Design review of a minibinder against Microbacterium ALG13

The site on this target poses the problem of covering exposed hydrocarbon while also satisfying the polar groups around it. Valine, leucine and phenylalanine side chains lie beside histidines, acids, amides and open loop backbone, and any polar group that a binder shields from water needs a new partner. The target was the UDP-N-acetylglucosamine transferase subunit ALG13 from an unclassified Microbacterium, possibly a single domain of it, and the binder was a helical miniprotein of 63 residues.

Target sequence: MPSVLDEFDAFASEAPEHALRVFVTLGTIRPYRFDALVEGVLSSGVATDSTVWQLGVTSRAGLPGKVFEQMSSAAFDEAVAEADVVVTHAGVGSILALLNAGKFPIVVARRRARGEHVDDHQLQAAALIERTGVGVVAEPHEVTPGLVEHAARMRVLAR

Starting binder: MTPEEIIRRARELIEAGDPAGAFDLLLDAMGNGVTLSEAERIMEAIKRLYRENGFSEAVDYYF

Predicted complex (target, then binder):
Amino acid sequence: MPSVLDEFDAFASEAPEHALRVFVTLGTIRPYRFDALVEGVLSSGVATDSTVWQLGVTSRAGLPGKVFEQMSSAAFDEAVAEADVVVTHAGVGSILALLNAGKFPIVVARRRARGEHVDDHQLQAAALIERTGVGVVAEPHEVTPGLVEHAARMRVLAR
Amino acid sequence: MTPEEIIRRARELIEAGDPAGAFDLLLDAMGNGVTLSEAERIMEAIKRLYRENGFSEAVDYYF
Repeated sequence: MPSVLDEFDAFASEAPEHALRVFVTLGTIRPYRFDALVEGVLSSGVATDSTVWQLGVTSRAGLPGKVFEQMSSAAFDEAVAEADVVVTHAGVGSILALLNAGKFPIVVARRRARGEHVDDHQLQAAALIERTGVGVVAEPHEVTPGLVEHAARMRVLAR
Repeated sequence: MTPEEIIRRARELIEAGDPAGAFDLLLDAMGNGVTLSEAERIMEAIKRLYRENGFSEAVDYYF
């Protein structure tokens, strides 16, 4: 019996002709911050004035682009549609929404050891992505310009 | 298992005080034989069951 993610195929497409538009979304879980991912993306140099950040309770001074604590469903869908690359926490709802929108997500699981969640349950969803190949799993420090450029060339389509 | 059967088992787990077990059922289903729309339906049912059974924090923790 196929997994839900076997309903999707990933494939390479033409590279964007503009500077990459990155959407970073951490979900809204309280009170757990995901500072490691924000810092990873920031320190890699991939974020620009076009970057959109949906950060929940996570905050960081000096981020380029637009920062939201929460987004309406419409605003979230718009941010996804406009993004060349989405970097997301490994929330099941977020992953399904991104695949439905044709995005090849960079998925980063929240970890208990970093105080990012009550446990390591997001690793289960990340493992599913890794097995199916409809996205890529990374640690915060692995969200490099090279990985972002790779993800920007990838698309996902429902079979 | 059908989505209806998965939701029924999730309800039983939640009513027995095991919201983590209900989340595990969703992830297992996503790896084994449910469609995307079925997974979304199961997810929304589990969220509702959490709220109804005193596990509103589990909605935030898992979803």

Every structure here was predicted, and every verdict on binding was computed from those structures, not measured.

In the starting model, binder helix 2 lay against the target's Val92, His121, Gln124 and Leu128, and its end and the following loop paired with the target's N-terminal backbone. Helix 3 faced target Phe8, Leu96 and Asn100, while helix 4 reached target Ile29, His117 and His121. All mutations were in the binder, and each design was built on and compared with the best one so far, called the template.

Design 1. Glu40Met replaced a helix 3 glutamate that hydrogen-bonded to the target's Asn100. The design was predicted to bind much more tightly and became the template. Met40 packed against target Leu96, while the Asn100 bond and a backbone bond from binder Gly33 to target Pro2 disappeared. A flexible nonpolar chain probably suited the leucine's surroundings better than a carboxylate, which is costly to strip of water.

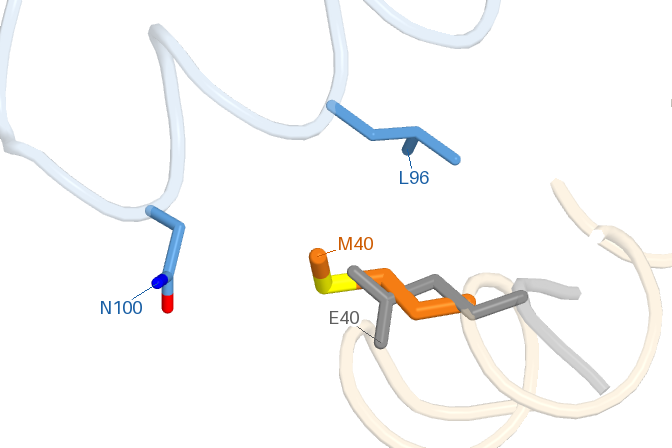
Glu40Met beside target Leu96 and Asn100, with the old side chain in gray, the new one in orange and target residues in blue. In every panel, a dashed line is a polar contact in that particular model; the text goes by what most predictions agree on, which may be fewer bonds.

Design 2. Ala39Lys changed a small helix 3 residue that rested on the target's Leu96. It was predicted to weaken binding greatly, and the template was kept. The complex could not be modelled with confidence, so there were no reliable new contacts to read. A long, charged side chain plausibly did not fit where a methyl group had sat.

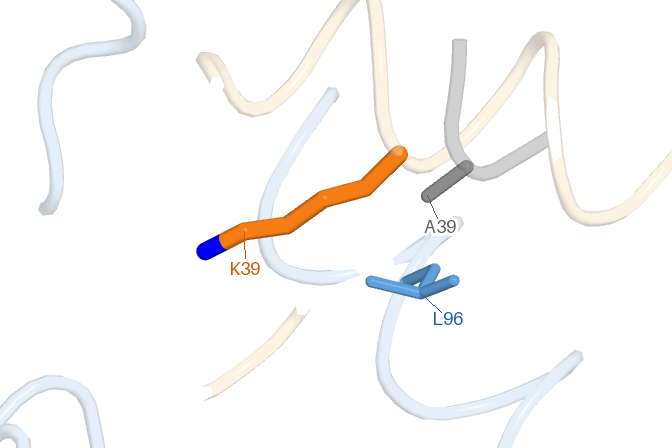
Ala39Lys with target Leu96.

Design 3. Phe23Ile and Tyr61Arg were made together. In helix 2, Phe23 packed on target Val92. In helix 4, Tyr61 lay against target His117, Val118 and His121, hydrogen-bonded to Asp119, and bonded through its backbone to both histidines. The predicted effect was positive, and both mutations entered the template. Ile23 only grazed target His121, and Arg61 kept the packing on His117 and Val118 and the backbone bond to His117. Elsewhere, binder Asp24 and Asp60 gained hydrogen bonds to target His121 and Thr28, respectively, and binder Leu27 reached target Val92, although binder Met43 left target Gly93. Removing two rings may have let neighboring residues settle, but neither mutation could be credited alone.

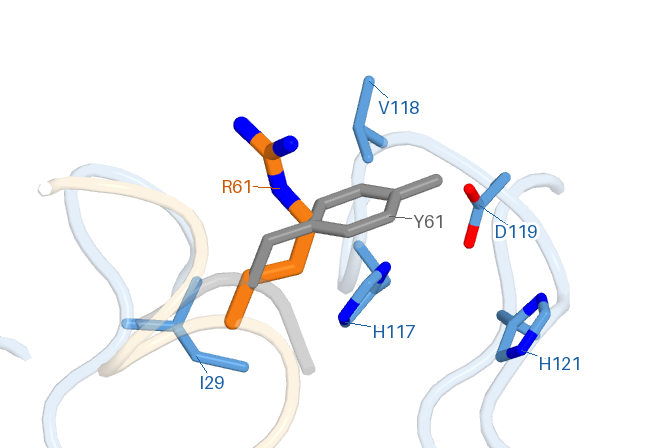
Tyr61Arg with target Ile29, His117, Val118, Asp119 and His121.

Design 4. Ile23Val shortened the residue that grazed the target's His121. Predicted binding was essentially unchanged, so Ile23 stayed. Val23 packed on His121, and binder Met30 lost a backbone hydrogen bond to target Ser3. The position appeared indifferent to one carbon more or less.

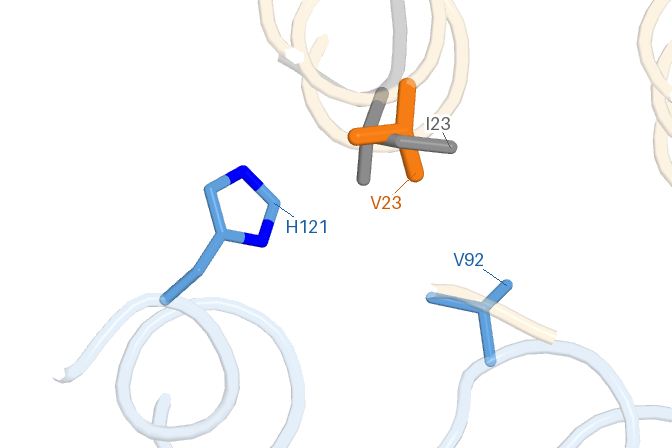
Ile23Val with target Val92 and His121.

Design 5. Ala39Phe put an aromatic ring in place of the methyl group on the target's Leu96. This design was predicted to bind far more weakly and was dropped. Phe39 touched target Val4, Val92 and Leu96, but binder Val34 lost its backbone bond to Val4, Leu27 left Val92, and Leu36 left target Asn100. Despite new contacts elsewhere, the ring seemed to act as a wedge. Since both lysine and phenylalanine fared badly, size was a likelier cause than charge alone.

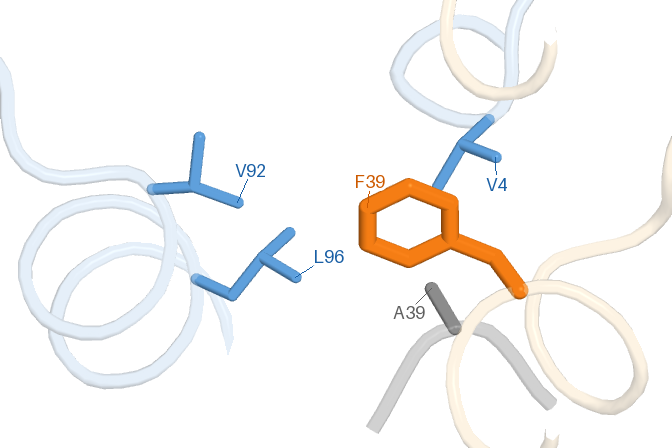
Ala39Phe with target Val4, Val92 and Leu96.

Design 6. Ala39Met was combined with Phe63Tyr, altering the alanine on target Leu96 and the C-terminal phenylalanine on target Val92. The predicted effect was strongly negative, and neither was retained. Met39 still met Leu96, but Tyr63 only brushed target His89 and Gly91. Binder Asp24 lost its bond to target His121, and binder Met30 came off Leu96. Crowding at position 39 would fit the earlier results, though the displaced terminal ring could also have contributed.

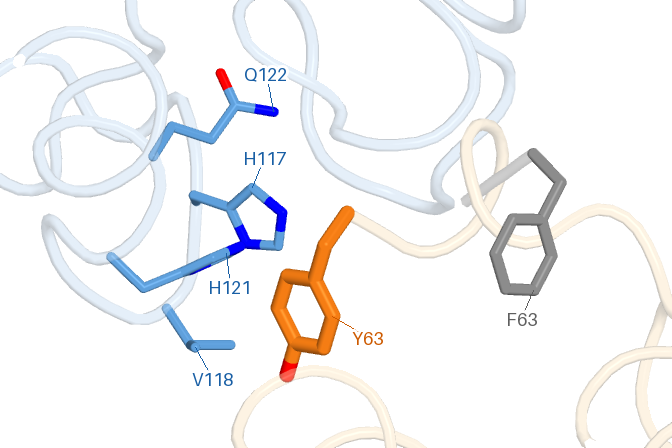
Phe63Tyr, with the old binder laid onto the new pose, near target His117, Val118, His121 and Gln122.

Design 7. Ala39Leu and Met43Lys changed two residues, one helical turn apart, that both packed on the target's Leu96. Together they were predicted to weaken binding severely, and the template stood. No dependable pose emerged. Extra bulk at 39 and a charge beside the target leucine were both plausible causes, and this design could not separate them.

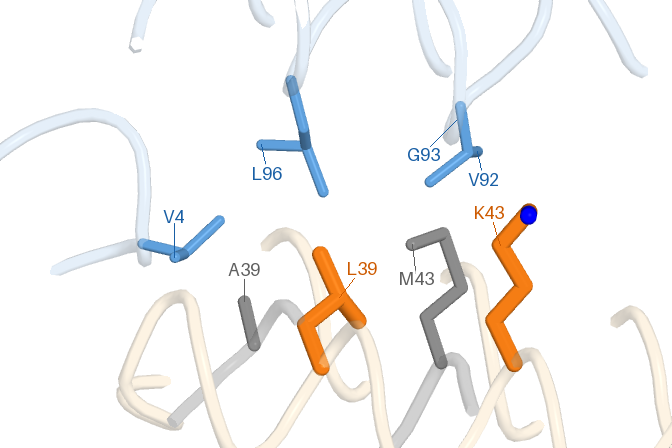
Ala39Leu and Met43Lys with target Val4, Val92, Gly93 and Leu96.

Design 8. Val34Met altered a loop residue whose backbone hydrogen-bonded to the backbone of target Val4. The design was predicted to bind much more weakly and was set aside. That bond survived, while binder Met30 lost its bond to target Ser3 and binder Met43 left target Leu96. These small shifts did not explain so large a drop. The branched valine may have helped hold the binder's loop in shape.

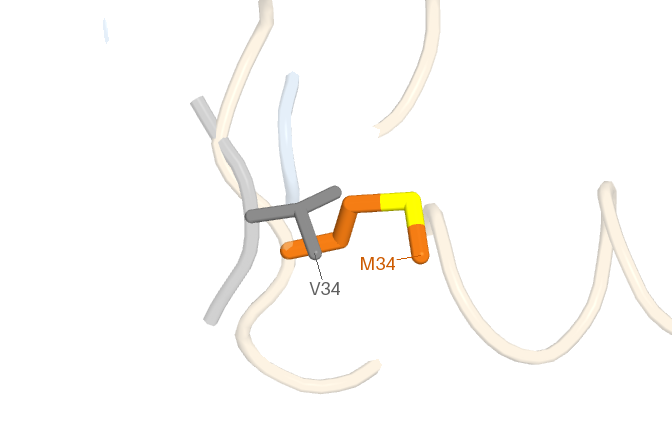
Val34Met, with no target residue near enough to draw.

Design 9. Leu36Ile swapped isomers near the start of helix 3, where leucine packed on target Phe8, Leu96 and Asn100 and made a backbone bond to Glu7. The predicted effect was negative, so Leu36 remained. Ile36 kept all these contacts and added target Val4, although the bond from binder Met30 to target Ser3 was absent. The contacts offered no clear explanation. Branching next to the backbone may have suited the helix or the target surface less well.

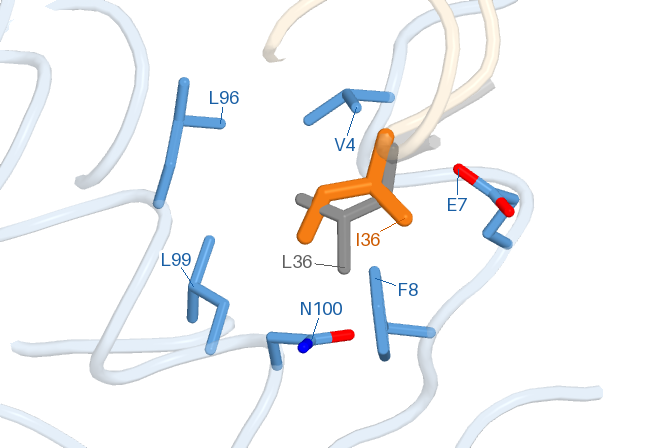
Leu36Ile with target Val4, Glu7, Phe8, Leu96, Leu99 and Asn100.

Design 10. Ser37Glu changed a helix 3 residue with no lasting contact to the target. It made no appreciable difference to predicted binding and was not carried forward. Glu37 likewise found no partner, probably because it faced solvent. The bond from binder Met30 to target Ser3 vanished here too, suggesting that it mattered little.

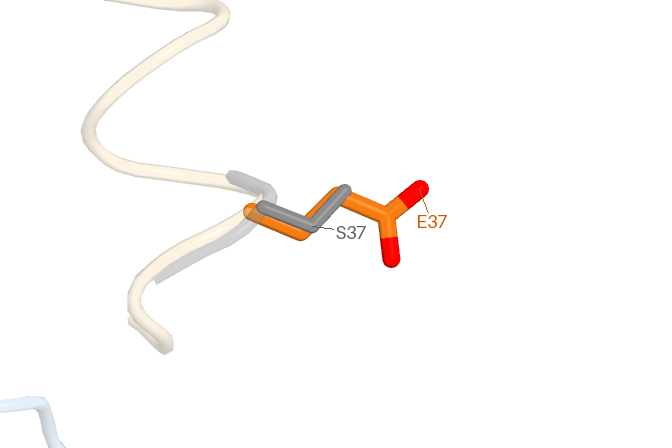
Ser37Glu, with no target residue within drawing range.

Design 11. Leu27Phe and Leu36Glu replaced two well-connected leucines. Leu27 in helix 2 lay on target Val92, Gln124, Ala125 and Leu128, and Leu36 on target Phe8, Leu96 and Asn100. The pair was predicted to bind far more weakly and was discarded. Its placement on the target was uncertain. A carboxylate against the target's phenylalanine and leucine would be costly, and a ring at 27 might have been too large, but the blame could not be assigned.

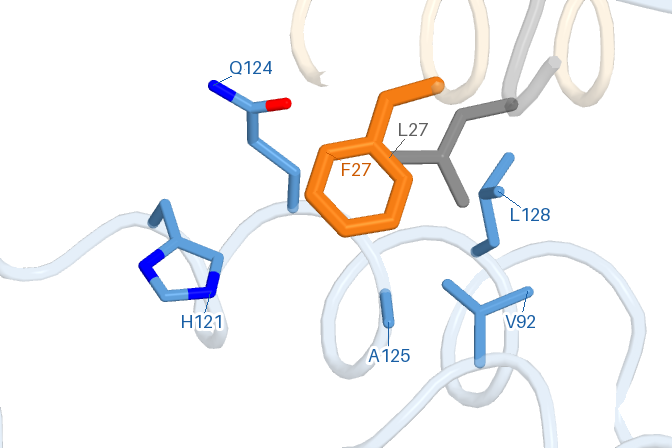
Leu27Phe with target Val92, His121, Gln124, Ala125 and Leu128.

Design 12. Asp60His and Arg61Phe were neighbors in helix 4. Asp60 touched and hydrogen-bonded to target Thr28, while Arg61 lay on target His117 and Val118 with a backbone bond to His117. The predicted effect was large and negative, leaving the template as it was. His60 preserved the Thr28 contacts, and Phe61 additionally reached target Ile29 and His121. However, binder Asp24 lost its bond to His121 and binder Leu36 came off target Leu96. The added local packing may have come at the expense of the fit elsewhere.

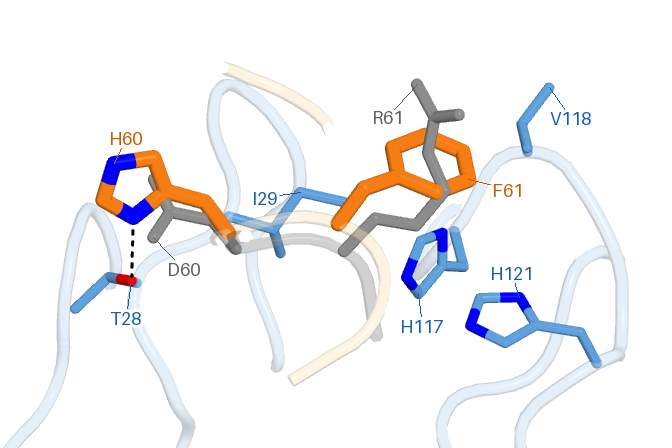
Arg61Phe and Asp60His with target Thr28, Ile29, His117, Val118 and His121.

Design 13. Met30Phe and Val34Leu enlarged two residues that both made backbone bonds to target Val4. Met30, in helix 2, also bonded to target Ser3 and packed on Val4 and Leu96. The mutations were predicted to weaken binding sharply and were not kept. Phe30 held its Val4 bond and added target Val92 and Leu128, but Leu34 lost its bond and made only glancing contacts. Binder Ala39 and Met43 left Leu96, and binder Phe63 left Val92. The bulk seemed to shift the whole binder, although design 8 had suggested that replacing Val34 alone could be costly.

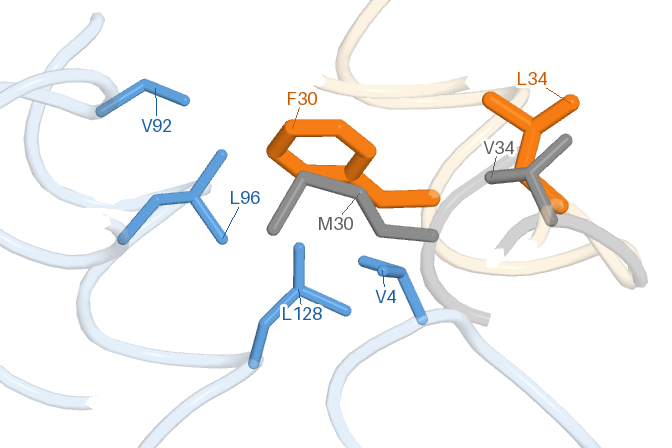
Met30Phe and Val34Leu with target Val4, Val92, Leu96 and Leu128.

Design 14. Leu36Asn and Asp60Asn put amides in place of the leucine on target Phe8, Leu96 and Asn100 and the aspartate bonded to target Thr28. This design was predicted to bind much more weakly and went no further. Asn60 kept the Thr28 contacts. Asn36 hydrogen-bonded to Asn100 and still touched Phe8, but it no longer covered Leu96, nor did binder Ala39 or Met43. Binder Val34 also lost its bond to target Val4. Lost nonpolar packing was a likely cause, though removing the charge at 60 was not tested separately.

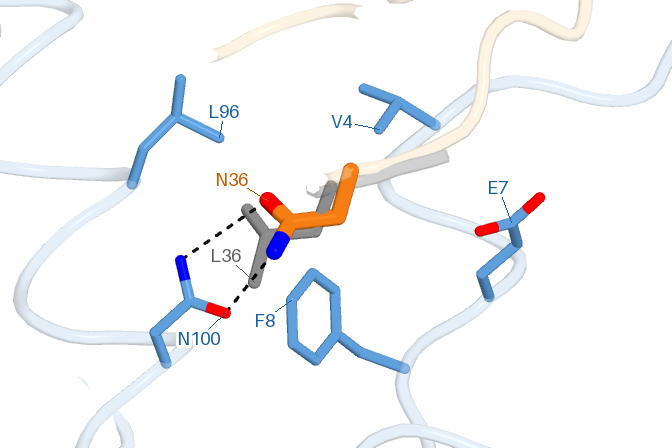
Leu36Asn with target Val4, Glu7, Phe8, Leu96 and Asn100.

Design 15. Phe63Leu removed the terminal ring that packed on the target's Val92. It was predicted to weaken binding, so Phe63 stayed. Leu63 made a backbone-to-backbone bond with target Gly93 but no longer packed on Val92. The broad ring probably covered this spot better than leucine could.

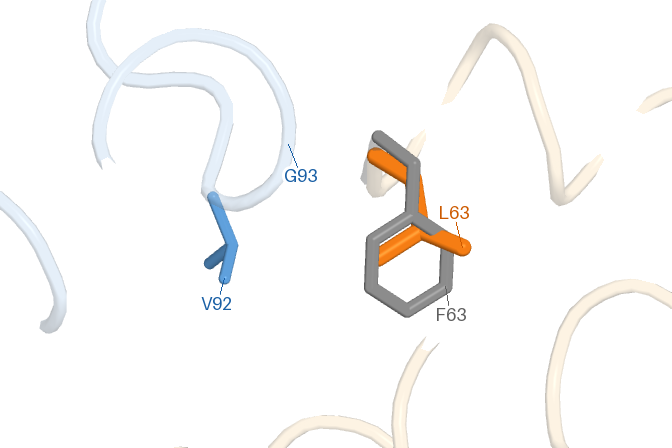
Phe63Leu with target Val92 and Gly93.

Design 16. Met43Ala trimmed a helix 3 residue that packed on the target's Leu96. The mutation was predicted to strengthen binding, and this design became the template. Ala43 had only slight contact with Leu96, and binder Ala39 lost its packing there. In exchange, binder Leu36 reached target Leu99, Met40 added target Asn100, and Phe63 gained a backbone bond to target Gly93 while still covering Val92. The smaller side chain apparently let helix 3 and the C-terminus seat more favorably.

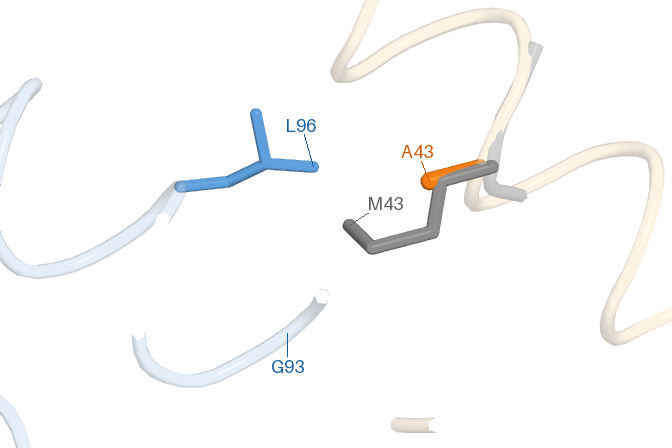
Met43Ala with target Gly93 and Leu96.

Design 17. Asp60Glu lengthened the acid bonded to target Thr28, and Phe63Ile replaced the ring that packed on target Val92 and Gly93. The design was predicted to bind more weakly and was not adopted. Glu60 touched Thr28 and target Ile29 without the hydrogen bond. Ile63 made backbone bonds to Val92 and Gly93 but lost the packing, and binder Tyr62 lost its backbone bond to Val92. Either mutation could have been responsible, although the loss of the ring echoed design 15.

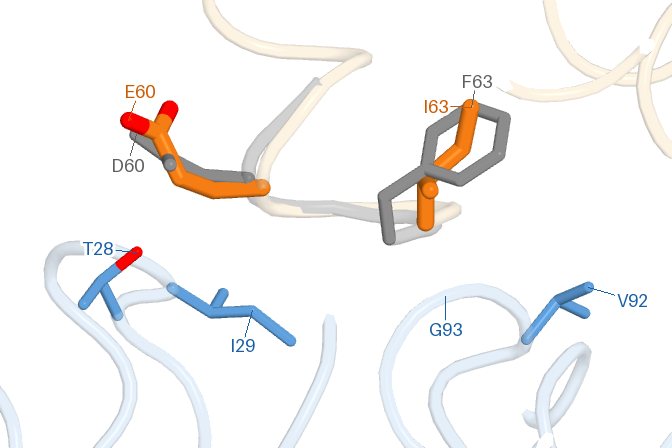
Phe63Ile and Asp60Glu with target Thr28, Ile29, Val92 and Gly93.

Design 18. Leu26Tyr changed a helix 2 residue that only just reached the target's Val92. The predicted effect was strongly negative, and Leu26 was retained. The modelled pose was too uncertain to interpret. A large ring with a hydroxyl may have crowded the interface or disturbed the binder's own core.

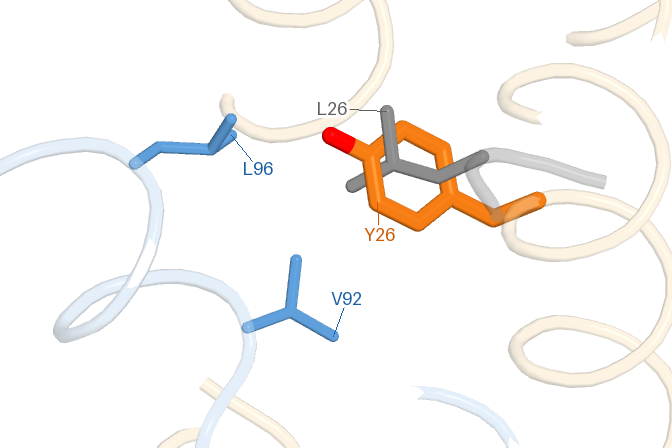
Leu26Tyr with target Val92 and Leu96.

Design 19. Gly31Gln added a side chain near the end of helix 2, where glycine made faint contact with target Ser3, Leu128 and Arg131. Predicted binding stayed about the same, and the template was unchanged. Gln31 packed on Leu128, hydrogen-bonded to Arg131 and made a backbone bond to Ser3. At this probably exposed edge, the new bonds may merely have replaced bonds to water.

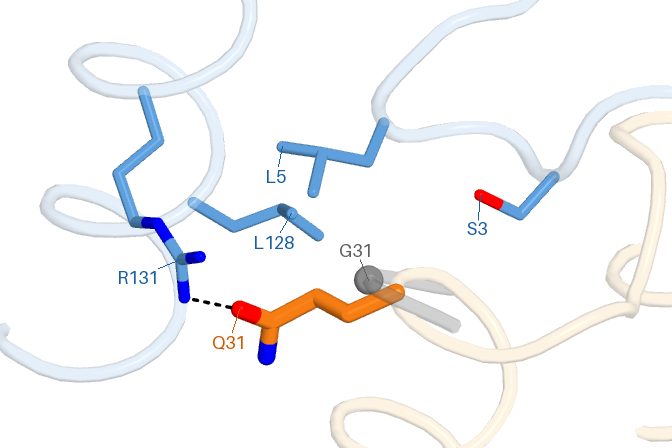
Gly31Gln with target Ser3, Leu5, Leu128 and Arg131.

The best design overall was design 16, carrying Phe23Ile, Glu40Met, Met43Ala and Tyr61Arg. It was predicted to bind much more tightly than the starting binder, and its interface was modelled with confidence.

Final binder: MTPEEIIRRARELIEAGDPAGAIDLLLDAMGNGVTLSEAMRIAEAIKRLYRENGFSEAVDRYF

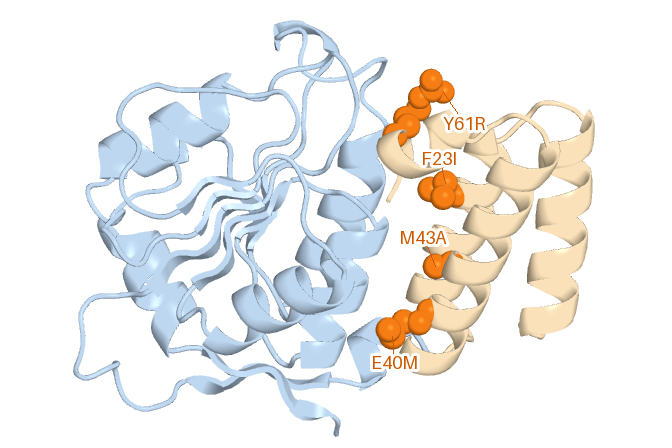
The final complex, with the target in pale blue, the binder in pale orange and the side chains that differ from the start as orange spheres.

The predictions favored a closely fitted nonpolar cover over the target's Val4, Phe8, Val92 and Leu96. On the binder, that meant leucine at 36, methionine rather than glutamate at 40, and phenylalanine at 63, with Leu27 and Met30 supplying the packing from helix 2. Alanine was favored at 39 and 43, where leaving room appeared to matter more than adding contact, and valine at 34, whose backbone paired with target Val4. Around the rim, the best model had binder Asp24 bonded to target His121, Asp60 to target Thr28, Arg61 along target His117 and Val118, and Tyr62 against target His121 and the backbone of Val92. Binder positions 23, 31 and 37 tolerated the single mutations tried on them without a predicted gain.

The predictions disfavored larger residues at binder positions 26, 34 and 39 and aliphatic replacements for Phe63. Polar residues at 36 and rings at 27 or 30 also looked unfavorable, though these were tested only in pairs. Extra contacts at a mutated residue were a poor guide, and the favored designs were those that appeared to let the whole binder sit comfortably on the target.